# Nanobody design against a Corynebacterium FHA domain-containing protein

The target is an FHA domain-containing protein from Corynebacterium, possibly a single domain of it.

Target sequence: MRATVEISSIDDVPEALRALTDREPSEWVALRAVDTTPGGKLRVYAGRLAGRHQPGPNGTLAAELRVAPGAQVTVWVESGHEHYVLAQSEGLRLDGTALERGQVGRIAAGHLAVTLRNTGEETGRALLFGRVS

Starting nanobody (VHH): QVQLVESGGGLVQAGGSLRLSCAASGFFRNVWRMEWYRQAPGKEREGVGIIDYDGHGTRYADSVKGRFTISRDNAKNTVYLQMNSLKPEDTAVYYCNVETNEGDKDDDDYWGQGTQVTVSA

Computed backbone of the complex, before any changes:
């Protein structure tokens, strides 16, 4: 399912979630592309994602994603969480919704996956936050 | 035009089992993901499980792990949801969702109309 994405700003992301990116991250883990390999990679600052785990407040997630030029990756997420994706590069689409650099896409709880597509020619960069909703 | 038809819903006692089907009528191009969602009265629609067409496997919501199983029959373009050990909390309208590979459109997302599952105590 492609999620309904609400466009917002970094100020709408809870400060406690944003602060999690100051923590030591996990090692990188590769993400499969929908149609090609390699698709991208992620690392976790707090919470559990893609087989990586870092300590953090209960019911929270903070991660960094990189998506190869032209690639589309799926990240398997907790359905009990709402999620925020901050675009740090141009050309990113979150579940089909374009995000400009600096924009945040918000996704309500209830989804088991989110899909990030990089239509650009440079490595796509994004932050992913989640919290129990 | 592609249409999805869910079936197999009904009334069942707690502890019982049901098998839901999601059959595609029409032509699908390169299905790459099929999902089951549910929506209980007064609640937001939530994901139940995913099966990736390319063989990446399955994923389930924590609330249904070990009780629900997704399978598919590619020859029939049908996805199944086997629901065991049903609880009253599983009462909801169940929807299937099909995603196809990128064609010439960004919104390659198809839904059925849903099938009601009611689990009595």

The site spans target strand residues including Q72, T74, W76, R93, A113, T115 and R117, and loop residues including M1, R2, T4, R32, D95, G96 and G110 to L112. Numbering is sequential along each chain and follows no antibody scheme.

All structures and effects on binding are computed, not measured. Each step mutates the reference, meaning the best design so far.

## 1. Position 49

G to A at framework position 49 ranks higher than the start and becomes the reference. The starting nanobody cannot be placed reliably on the target, whereas the mutant can, with A49 just grazing target L112. So faint a contact explains little; alanine may instead steady the framework leading into CDR2.

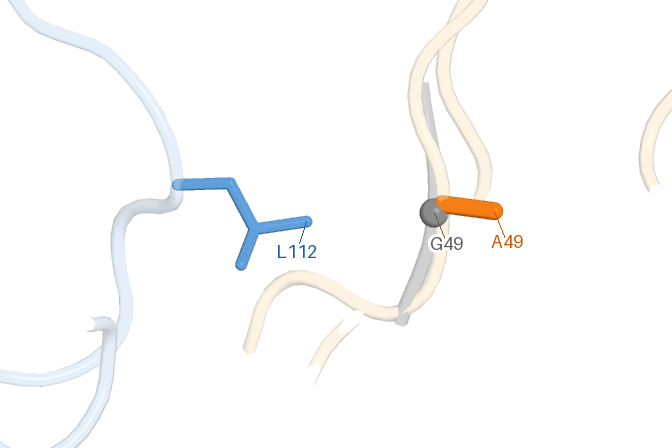
G to A at position 49 beside target L112, with the old residue gray, the new one orange and the target blue. Each close-up shows one of several predicted models, with close polar atoms joined by dashes; the discussion ignores those that don't recur across predictions.

## 2. Positions 52 and 101

D to W at position 52 (CDR2) and N to D at position 101 (CDR3) together rank far lower. In the reference, D52 brushes target W76 and N101 brushes target Q72. The mutant has no reliable placement, perhaps because tryptophan is too bulky here, though the two effects cannot be separated. Neither mutation is kept.

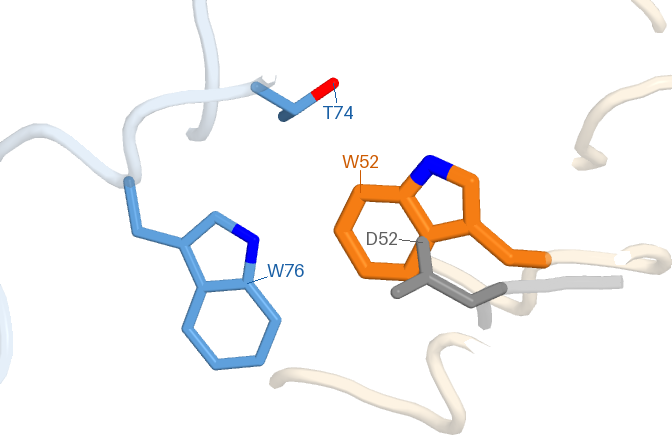
D to W at position 52, with target T74 and W76.

## 3. Position 50

I to Y at CDR2 position 50 gives a much poorer predicted binder and is dropped. I50 rests against target L112, but with tyrosine no dependable complex emerges. The long aromatic side chain probably exceeds the space available.

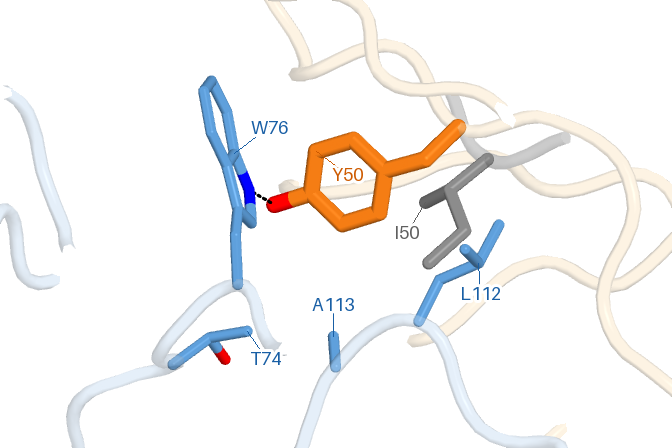
I to Y at position 50, with target T74, W76, L112 and A113.

## 4. Positions 99 and 106

E to F at position 99 and D to E at position 106, both in CDR3, are expected to help and are carried forward. E99 lies against target M1 and hydrogen-bonds to its backbone, while F99 lies against target R2, D95 and T115. D106 has no steady partner, but the longer E106 forms a salt bridge with target R117.

Binder R33 gains a salt bridge to target D95 and a hydrogen bond to the M1 backbone, and binder W32 meets target Q72. Binder G47 loses its backbone bond to target G110, and binder R59 leaves target L112. Removing an acid near D95 plausibly eases repulsion, but neither mutation is tested alone.

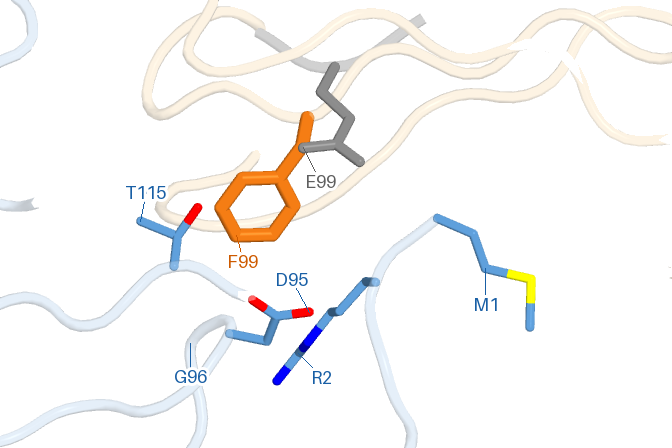
E to F at position 99, with target M1, R2, D95 and T115.

## 5. Position 50

I to V at position 50 makes a better predicted binder, which becomes the reference. Valine keeps isoleucine's contacts with target W76 and L112 and adds A113. Binder H56 now meets target R32, while binder D107 leaves target G96. Taken with the tyrosine result, this suggests that the hydrophobic patch suits a compact side chain.

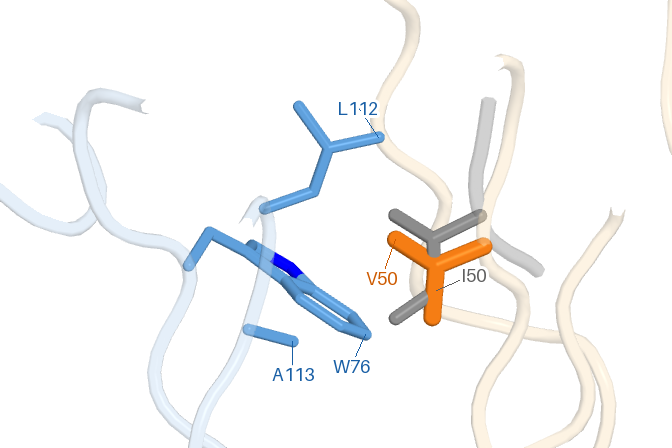
I to V at position 50, with target W76, L112 and A113.

## 6. Positions 52, 101 and 109

D to L at position 52, N to D at position 101 and D to N at position 109 (CDR3) rank higher together, and all are kept. L52 adds target T74 to the existing W76 contact, putting a nonpolar side chain against the ring. D101 turns a glancing contact with target R117 into a salt bridge. Position 109 leaves target R2, moving its hydrogen bond from that backbone to the backbone of target D95.

The nanobody also shifts. Binder R33, E35 and Y37 release the target M1 backbone; R33 now bonds to the target A113 backbone, and Y37 bonds to and leans on target H111. The gain belongs to the set as a whole.

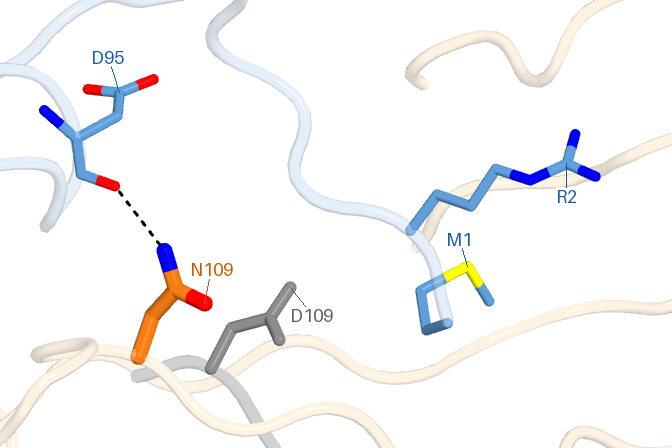
D to N at position 109, with target M1, R2 and D95.

## 7. Positions 47, 52 and 106

G to W at framework position 47, L to I at position 52 and E to D at position 106 are expected to hurt greatly, so the reference stands. There, G47 again bonds backbone to backbone with target G110, L52 covers target T74 and W76, and E106 skims target R93 and G96. The mutant cannot be placed with confidence. Tryptophan may obstruct the close backbone approach, although the other mutations could contribute.

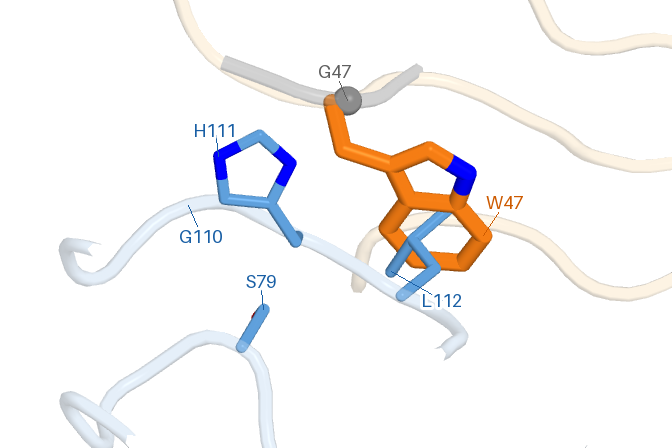
G to W at position 47, laid onto the reference pose, with target S79, G110, H111 and L112.

## 8. Positions 52 and 101

With L to I at position 52 and D to Y at position 101, the design is expected to be a weaker binder and is set aside. Like leucine, I52 contacts target T74 and W76. Y101 lies against target R117 without the salt bridge. Either the altered branching at 52 or the ring at 101 could be responsible.

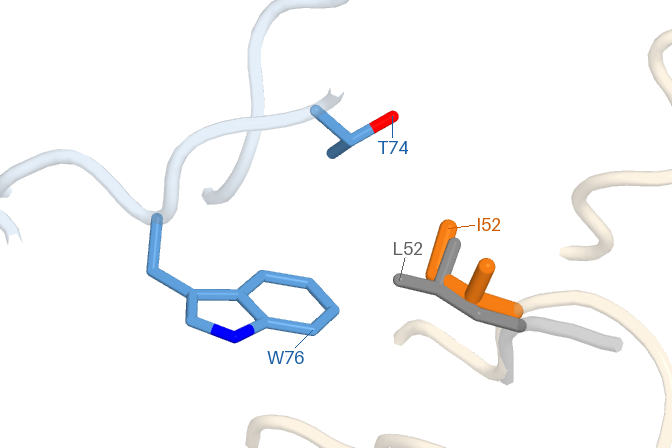
L to I at position 52, with target T74 and W76.

## 9. Positions 47, 48 and 107

G to R at position 47, V to P at framework position 48 and D to F at CDR3 position 107 rank far lower and are discarded. In the reference, G47 bonds to target G110, V48 grazes target L112, and D107 lightly meets target R93 and G96. No trustworthy pose remains. Proline can disrupt a strand and the other two mutations add bulk, so each is a possible cause.

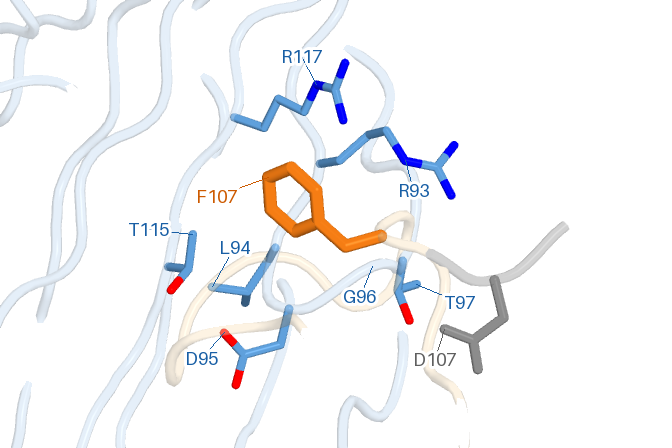
D to F at position 107, laid onto the reference pose, with target R93, D95, G96 and R117.

## 10. Position 101

D to S at position 101 leaves the ranking essentially unchanged, and the reference keeps aspartate. Serine trades the salt bridge for faint contacts with target Q72 and R117. Binder F99 gains target T115, while binder R33 loses target A113. The salt bridge therefore appears dispensable, and its loss alone is unlikely to explain step 8.

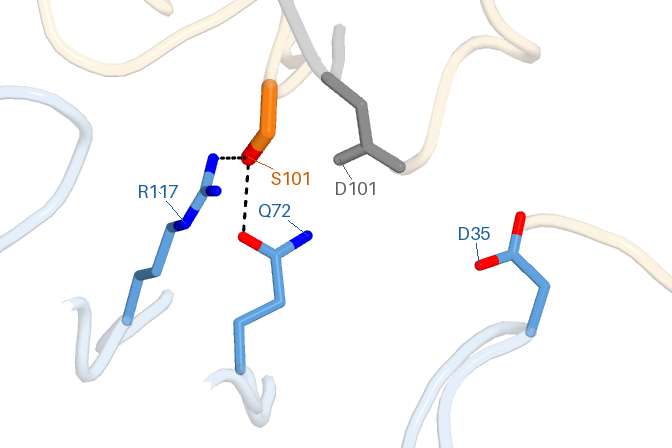
D to S at position 101, with target D35, Q72 and R117.

## 11. Positions 47, 52 and 99

G to L at position 47, L to M at position 52 and F to H at position 99 yield a far poorer predicted binder, and none is kept. The reference residues engage target G110, the T74 and W76 pair, and D95, respectively; the mutant's placement is uncertain. Every design replacing G47 has fared this way, which suggests a need for glycine, though other mutations are always present.

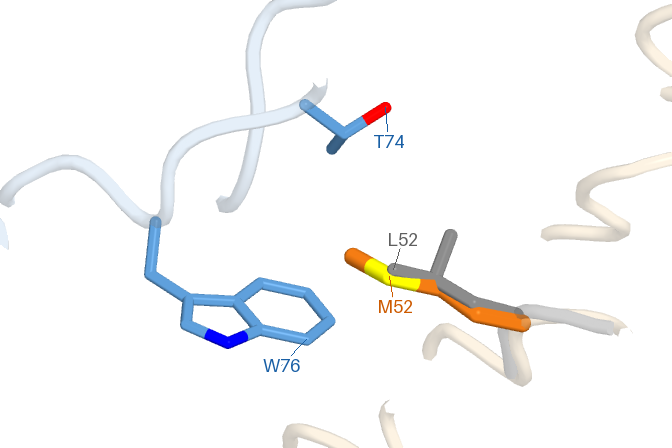
L to M at position 52, laid onto the reference pose, with target T74 and W76.

## 12. Positions 48 and 101

V to Y at position 48 with D to Y at position 101 ranks lower and is not adopted. Y48, like valine, only brushes target L112. Y101 exchanges the salt bridge for packing against target R117 and a hydrogen bond to target D35, and binder E46 reaches target G110. These contacts do not readily explain the decline, but both designs carrying Y101 rank lower.

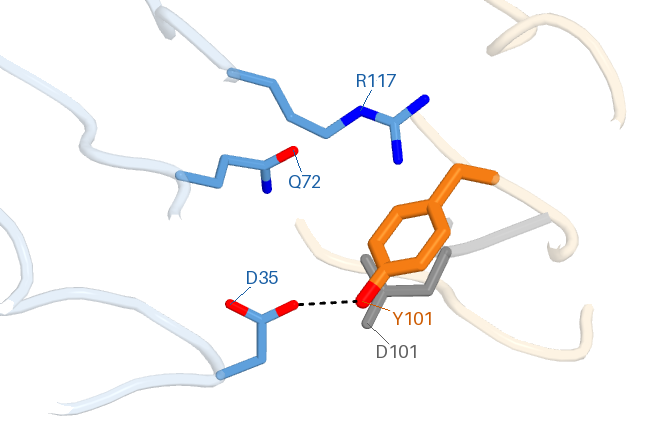
D to Y at position 101, with target D35, Q72 and R117.

## 13. Positions 53 and 108

Y to G at position 53 (CDR2) and D to A at position 108 (CDR3) are expected to give a stronger binder, and both enter the reference. Position 53 has no steady target contact before or after, and A108 gives up a salt bridge to target R117 without replacing it. Binder W32 gains target D95, while binder R33 loses its bond to the target A113 backbone. The contacts leave the gain unexplained; loop conformation may matter.

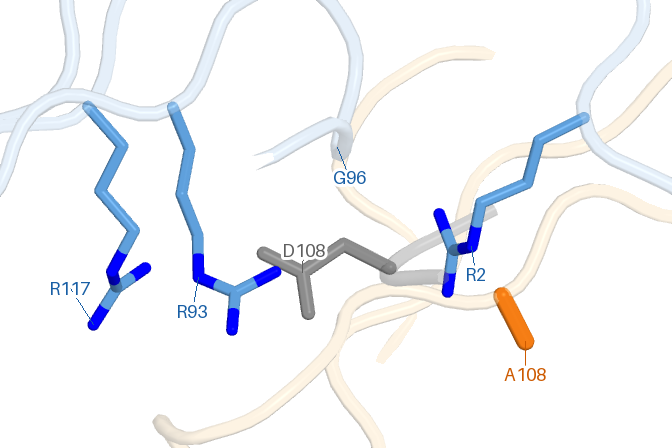
D to A at position 108, with target R2, R93, G96 and R117.

## 14. Position 107

D to T at position 107 ranks about level with the reference and is not retained. Both side chains sit against target G96, so the charge seems unnecessary there. The backbone of binder K105 loses its hydrogen bond to target R93.

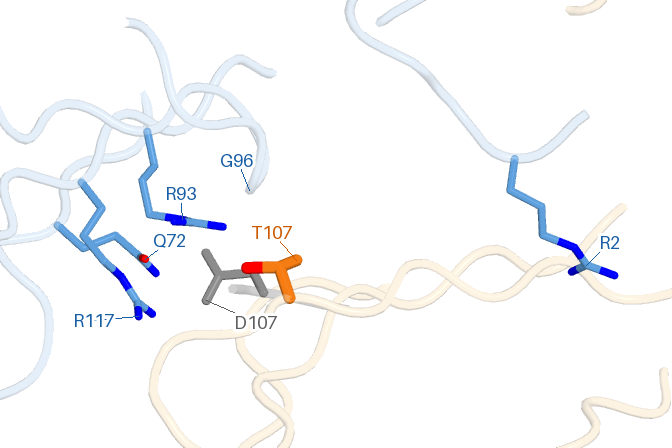
D to T at position 107, with target R93, G96 and R117.

## 15. Positions 51 and 107

I to L at CDR2 position 51 and D to S at position 107 rank higher and are kept. Neither residue at 51 makes steady target contact. S107 preserves the contact with target G96, and binder N109 gains a hydrogen bond to target T4. A smaller residue may let CDR3 settle, or L51 may act within the fold; the step cannot distinguish them.

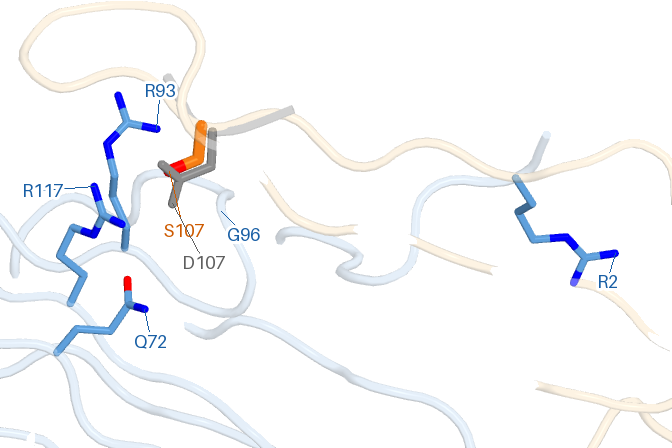
D to S at position 107, with target R93, G96 and R117.

## Final design

The design from step 15 is the best overall, ranking far higher than the start with a confidently predicted interface. It carries A49, V50, L51, L52, G53, F99, D101, E106, S107, A108 and N109.

Final sequence: QVQLVESGGGLVQAGGSLRLSCAASGFFRNVWRMEWYRQAPGKEREGVAVLLGDGHGTRYADSVKGRFTISRDNAKNTVYLQMNSLKPEDTAVYYCNVFTDEGDKESANYWGQGTQVTVSA

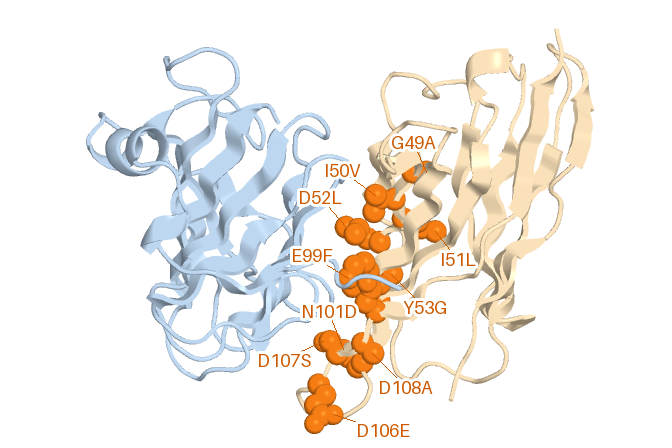
The final complex, with the target pale blue, the binder pale orange and side chains that differ from the start as orange spheres.

## What this target wants

The predictions favor modest aliphatic side chains over target T74, W76 and L112: valine at binder position 50 and, less directly supported, leucine at 52, flanked by binder R59. Alanine is preferred to glycine at 49. Around target D95 and T115, the favored design places aromatic W32 and F99 alongside positively charged R33.

The framework also takes part, with binder G47 bonding to the target G110 backbone and binder Y37 to target H111. Binder D54 and D101 pair with target R32 and R117, respectively, although serine serves about equally at 101. Small polar S107 and N109 meet target G96 and T4.

The predictions argue against tyrosine at 50. On the evidence of combined mutations only, they also discourage replacing G47 or introducing tryptophan at 52, proline at 48 or tyrosine at 101.